# A helical minibinder against a DUF4258 domain

The starting design was an 88-residue helical minibinder, set against a DUF4258 domain-containing protein from Hymenobacteraceae.

Target sequence: MGFESKIYFSGNAQIQKEIQQILINQKSFYKREILDGHLNLEFRENKVPEGMPYIIAIIEEDGLYICQYVSSKTWNGTNEIISFLKKNKIDFRTEEI

Starting binder: DAALRALLRSASPRQRILIYYLLRFERENREEVGPMPVHVLEANARGYDEARRLLERGGVPELARAAERVRRTFERAAERERRREAAQ

The binder's helix 2 lay across the target's strands, with I17 and Y21 on target I56 and polar groups reaching target E33 and E42. The following loop met target V48 and E50, while helices 3 and 4 touched target G51, M52 and V70. All structures and changes in binding were predicted, not measured. Each candidate carried substitutions in the binder and was compared with the baseline, the best design up to then.

## Helix 2 and the target's strands

The first candidate was P13S+I17Y+R24L+N44H. P13 had rested on target Y65 and I17 on I56, R24 had formed salt bridges with target E33 and E42, and N44 had hydrogen-bonded to the backbone of target M52. The predicted effect on binding was strongly unfavorable. No reliable placement emerged, and the blame could not be divided among the four substitutions.

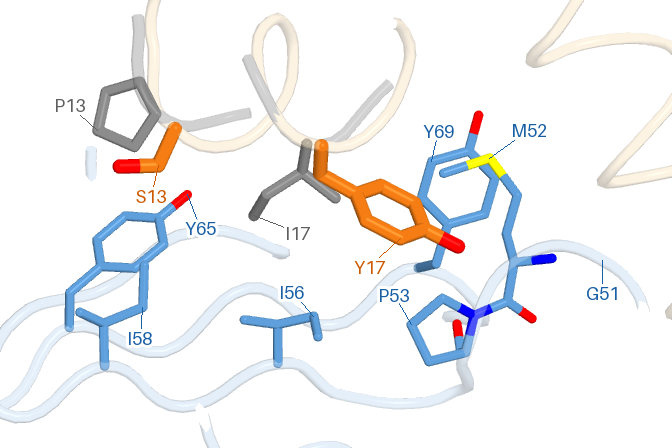
I17Y and P13S laid onto the earlier pose, with old side chains gray, new ones orange and target residues, including I56 and Y65, blue. Only one of the repeated predictions is pictured each time, with dashes for its possible hydrogen bonds; only those that persist from model to model count as bonds in the text.

R14K+Y21I changed an arginine lying on target E4, C67 and Y69, and a tyrosine that hydrogen-bonded to target E42 and covered M52, P53 and I56. Incorporating the pair was predicted to reduce affinity. The lysine kept the arginine's neighbors and added target M1 and G2, but isoleucine reached only P53. Losing the ring and its hydroxyl was the likelier cost.

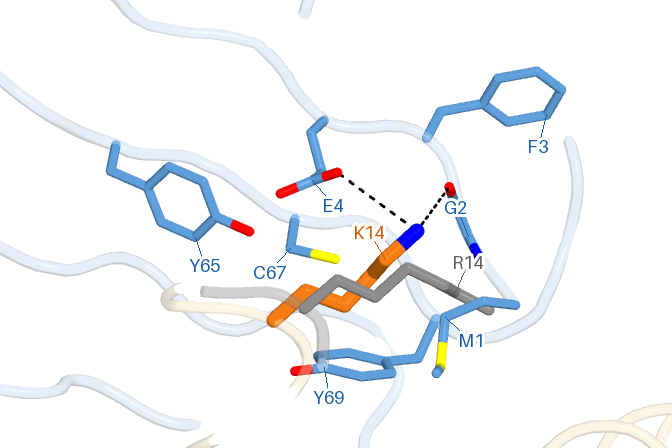
R14K beside target M1, G2, E4, C67 and Y69.

P13E replaced the proline resting on target Y65. It left predicted affinity about as it was. Glutamate kept that contact while approaching the like-charged target E60, which suggested a tolerant position.

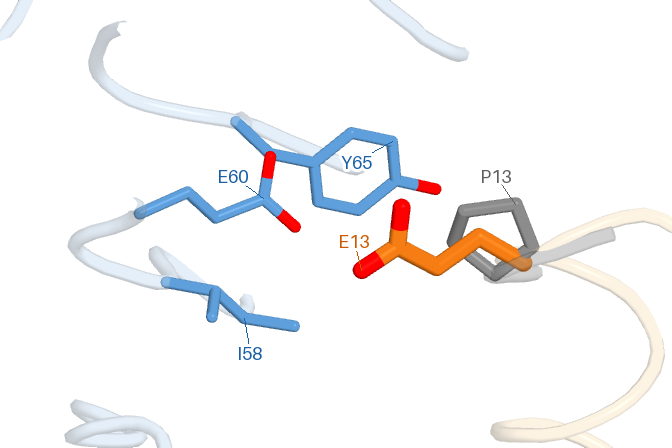
P13E beside target I58, E60 and Y65.

R14Y+V40G+N44D+Y48Q altered R14, on target E4, C67 and Y69; V40, which grazed target E45; and N44 and Y48, both against target M52. The computed effect was very unfavorable, with no dependable pose. Glycine may have destabilized helix 3, and aspartate may have suited this acidic surface poorly, but neither was tested alone.

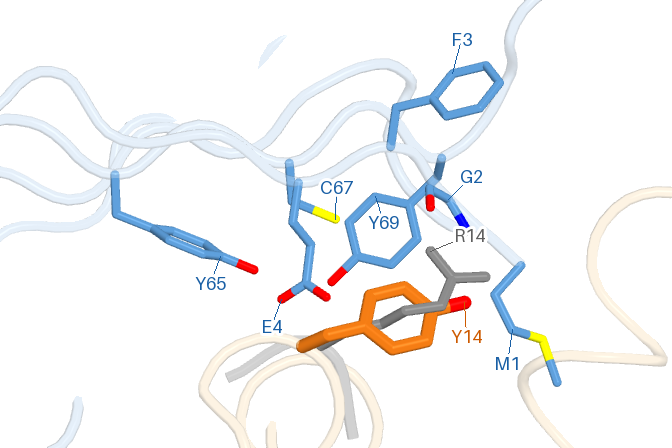
R14Y with target E4, C67 and Y69.

L18F enlarged a side chain that sat against target M52 and Y69. Incorporating it was expected to lower affinity. Phenylalanine kept both partners, while binder M36 lost target E50 and the binder's own E50 met target M1. The rigid ring may have shifted the fit, though the contacts gave no clear explanation.

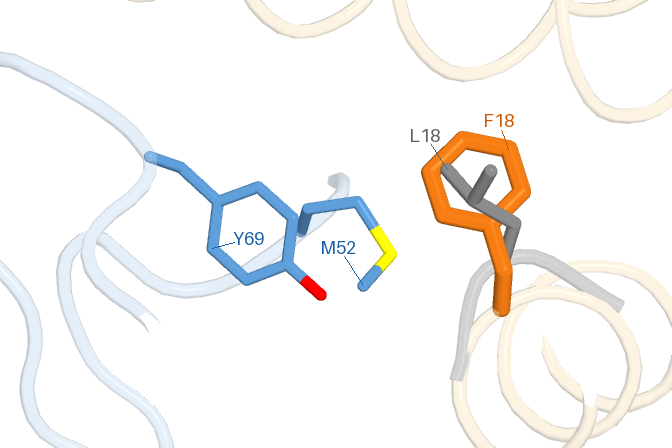
L18F beside target M52 and Y69.

I17P+Y21R+V40I+N44H changed both residues on target I56, along with the valine near target E45 and the asparagine bonded to target M52. The set greatly weakened predicted affinity, and no convincing complex formed. Proline within a helix and the loss of the Y21 ring were both plausible causes.

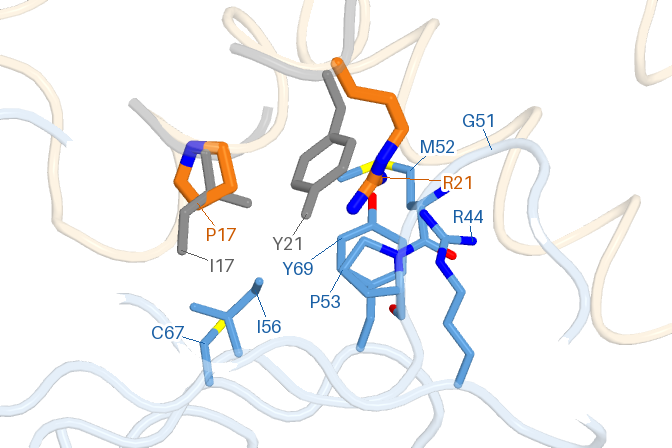
Y21R and I17P laid onto the earlier pose, near target M52, P53 and I56.

R14K+E50D paired lysine at the position facing target E4, C67 and Y69 with a shorter acid at binder position 50, which had no lasting target contact. The predicted effect was essentially null. K14 gave up target Y69 but formed a salt bridge with E4, and both new residues touched target M1. Lysine thus seemed acceptable, pointing further toward Y21I as the trouble in the earlier pair.

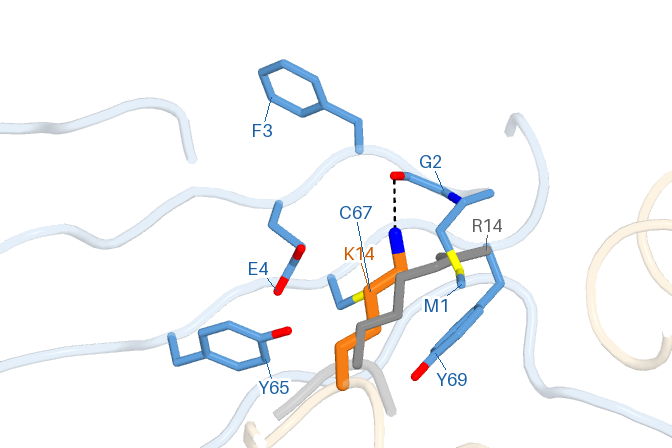
R14K with target M1, E4, C67 and Y69.

## The loop and its flanking helices

In R30K+V40I, the loop arginine had lain against target E50 in a salt bridge, and the valine had only brushed target E45. Incorporating both was predicted to boost affinity, and this candidate became the baseline. K30 retained the salt bridge, and I40 lightly touched target E45 and V48. Binder L18 lost target Y69 and binder N44 stopped packing on target M52, so the contacts did not account for the gain.

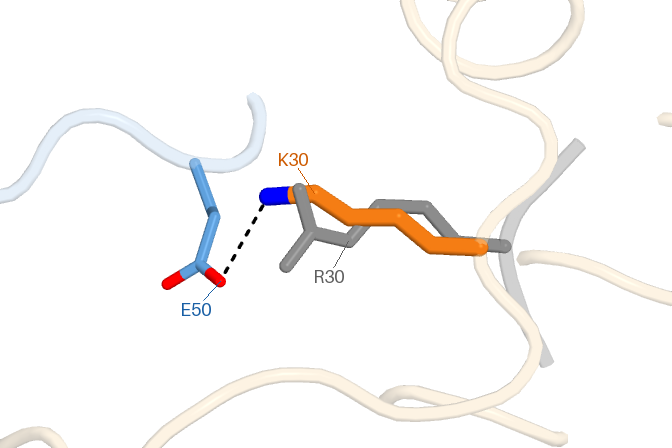
R30K beside target E50.

R24E+K30R reversed the charge at position 24, which paired with target E42 near the positive K31 and R44, and restored arginine opposite target E50. It sharply weakened computed affinity. R30 regained its old contacts, but E24 held nothing steadily. Repulsion from target E33 and E42 probably contributed, although undoing R30K may also have cost something.

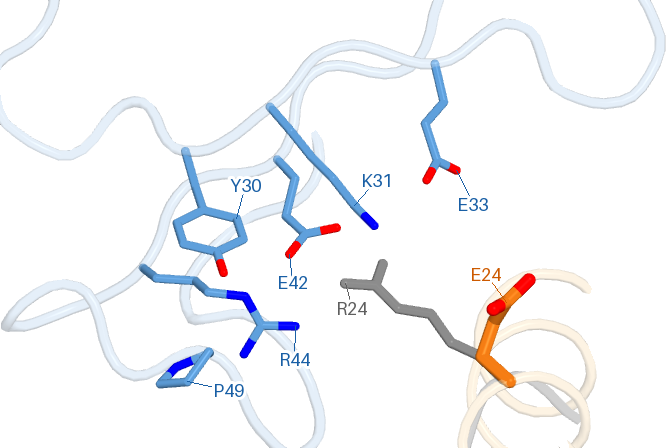
R24E with target K31, E33, E42 and R44.

R14Y+Y48I replaced the arginine on target E4, C67 and Y69 and the tyrosine on target M52. The modelled effect on binding was unfavorable. Y14 kept those three neighbors and hydrogen-bonded to the backbone of target G2, whereas I48 lost touch with the target. Packing gained by binder L18, I40 and N44 apparently could not offset the missing charge at 14, the missing ring at 48, or both.

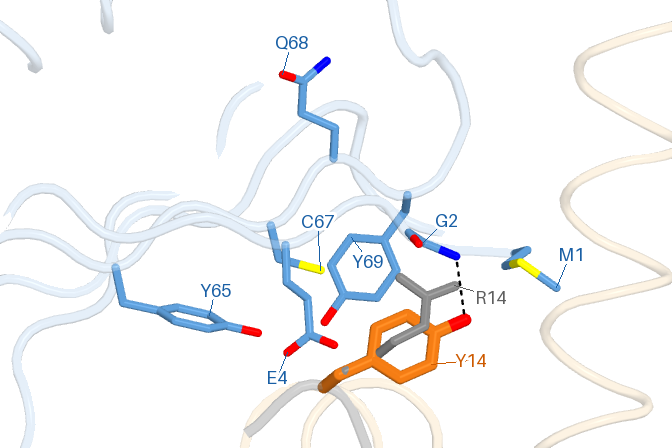
R14Y beside target G2, E4, C67 and Y69.

R16K+Y21N+V33N+H39V involved R16 and V33, which skimmed target D36 and E50 respectively; H39, hydrogen-bonded to target E45; and Y21, spanning target E42 to I56. Incorporating them was predicted to reduce affinity greatly. The pose became uncertain, perhaps because asparagine could not fill the tyrosine's space, though the other substitutions could have contributed.

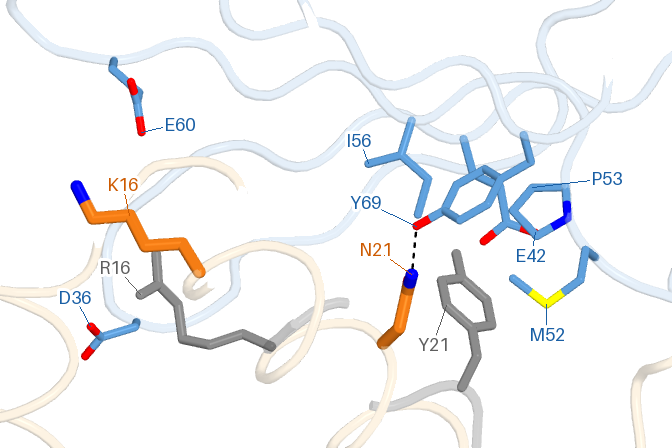
Y21N and R16K with target D36, E42, M52, P53 and I56.

## Helix 3 and its neighbors around target M52

G47L put a side chain where glycine had made only glancing contact with target M52. It greatly improved predicted affinity and was carried into the baseline. Leucine packed against target M52 and Y69, binder R14 gained backbone hydrogen bonds to target E4 and Y69, and binder V33 settled on target E50, although binder Y20 lost its bond to target E33. Here the credit belonged to one substitution. Leucine probably filled a hydrophobic gap, and it also favors a helix more than glycine does.

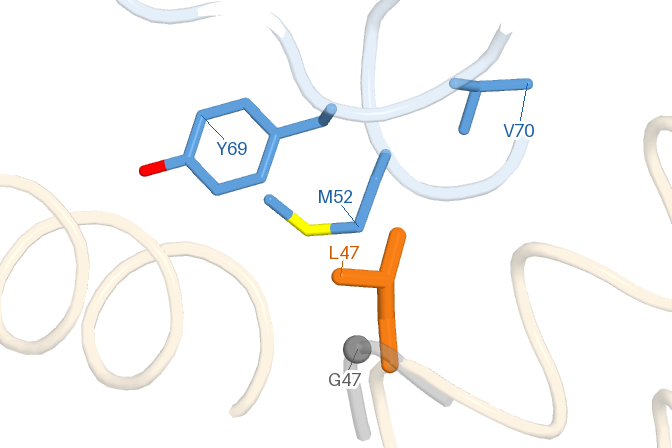
G47L with target M52, Y69 and V70.

Next came P13R+R24K+F25H+G34S. P13 still rested on target Y65, R24 now paired with target E33, F25 had no persistent partner, and the G34 backbone bonded to target E50. The predicted effect was favorable, and all four entered the baseline. R13 added a salt bridge to target E60, and S34 added packing on target V48 and another hydrogen bond to E50. K24 lost its salt bridge and stayed near target K31, while H25 remained uninvolved. Binder Y20, M36 and P37 gained contacts with target E33, E50 and N46 respectively. A better-seated loop may have helped, but no substitution was isolated.

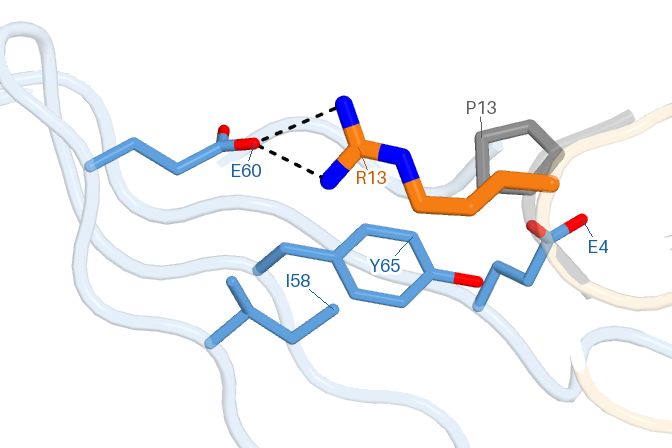
P13R beside target E60 and Y65.

A43L+Y48Q enlarged the alanine on target V70 and replaced the tyrosine on target M52. Incorporating the pair was expected to cut affinity severely. L43 reached target M1 as well as V70, but Q48 disengaged, and binder R14 lost its contacts with target F3 and Q68. As with isoleucine earlier, losing the ring at 48 may have exposed M52; crowding by leucine was also possible.

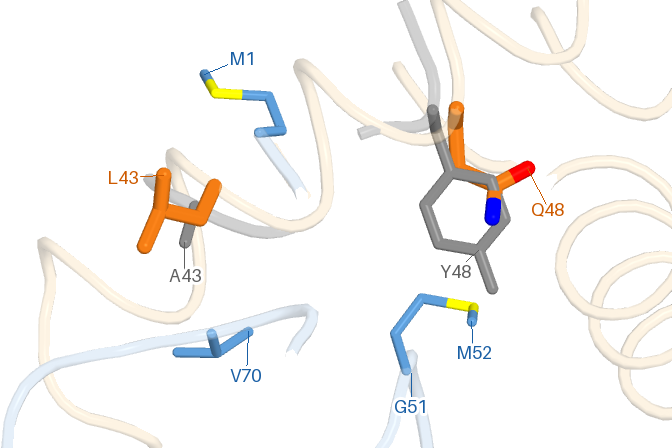
A43L and Y48Q with target M1, G51, M52 and V70.

## The polar contacts and their surroundings

R13Q+Y20R changed the arginine paired with target E60 and the tyrosine that bonded to target E33 and lay on L35. It left computed affinity roughly unchanged, so the baseline stood. Q13 hydrogen-bonded to E60 and kept target Y65, while R20 kept only L35. Neither the salt bridge at 13 nor the hydroxyl at 20 appeared essential.

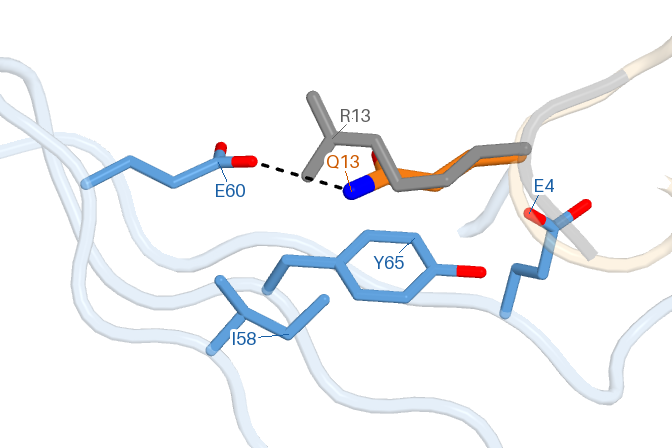
R13Q beside target E60 and Y65.

V33T exchanged a methyl group for a hydroxyl on the loop residue lying against target E50. Its predicted effect was unfavorable. Threonine hardly reached E50, and binder S34, M36 and P37 lost their packing on target V48, E50 and N46 respectively. The nonpolar valine seemed to help hold the whole loop in place.

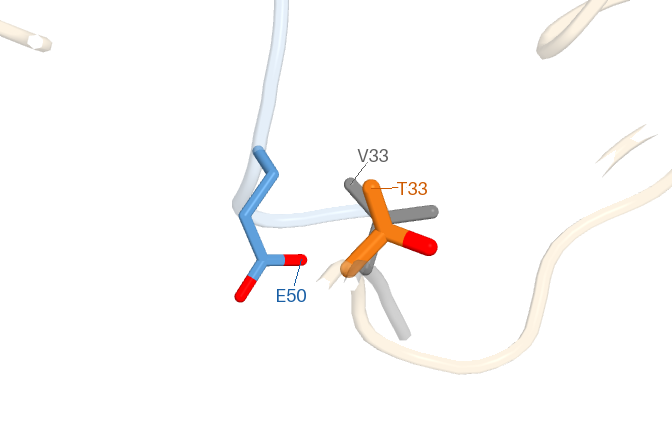
V33T beside target E50.

Y21V+S34H changed the tyrosine on target E42, M52, P53 and I56, and the serine on target V48 and E50. Incorporating both was predicted to reduce affinity steeply. H34 preserved the serine's contacts and added target P49, but V21 touched only M52, and binder R14 lost hydrogen bonds to target E4 and Y69's neighbor Q68. Shrinking position 21 was again the likelier cause.

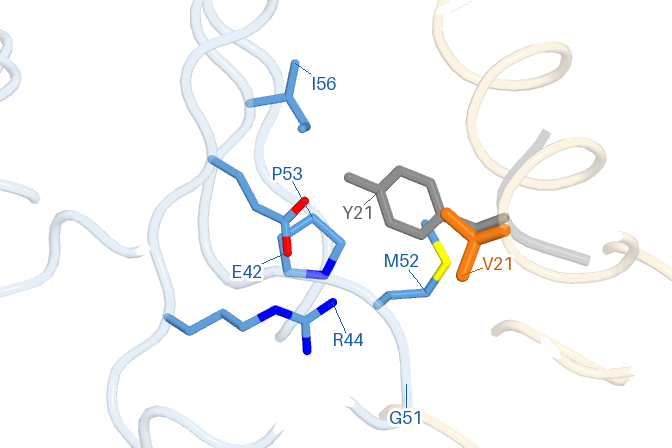
Y21V with target E42, M52, P53 and I56.

## What the target wants from a binder

The best design carried P13R+R24K+F25H+R30K+G34S+V40I+G47L. It was predicted to bind far better than the start, with a confidently modelled interface.

Final binder: DAALRALLRSASRRQRILIYYLLKHERENKEEVSPMPVHILEANARLYDEARRLLERGGVPELARAAERVRRTFERAAERERRREAAQ

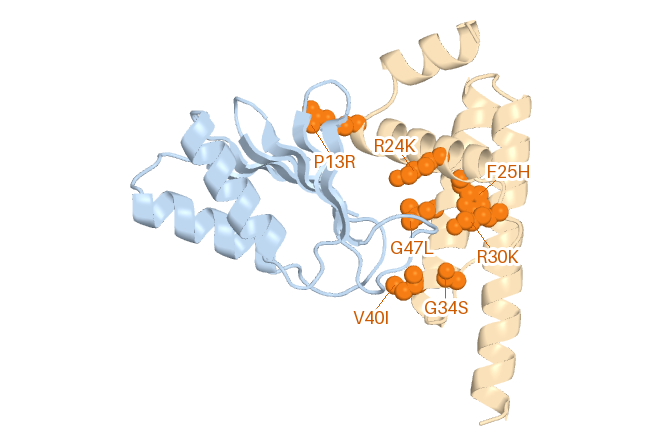
The final complex, with the target pale blue, the binder pale orange and side chains that differ from the start as orange spheres.

The predictions favored hydrophobic cover around target M52, P53, I56 and Y69. Leucine at binder position 47 had the clearest support, and leucine was preferred to phenylalanine at 18. Tyrosines at 21 and 48 appeared important, with Y21 also bonding to target E42: every candidate replacing either fared worse, though always with other substitutions present. Binder I17 and N44 lay in the same region but were changed only in groups that lost the pose.

Around this patch, the models favored positive side chains at binder positions 14, 24 and 30, facing the target's glutamates. In the loop against target V48 and E50, they preferred nonpolar valine at 33, and the best design had a hydrogen-bonding serine at 34. Position 13 accepted varied chemistry, and 20 seemed to tolerate arginine. The predictions argued against removing the rings at 21 and 48, adding bulk at 18 or making 33 polar, and, less directly, against an acid at 24 or proline or glycine within the contacting helices.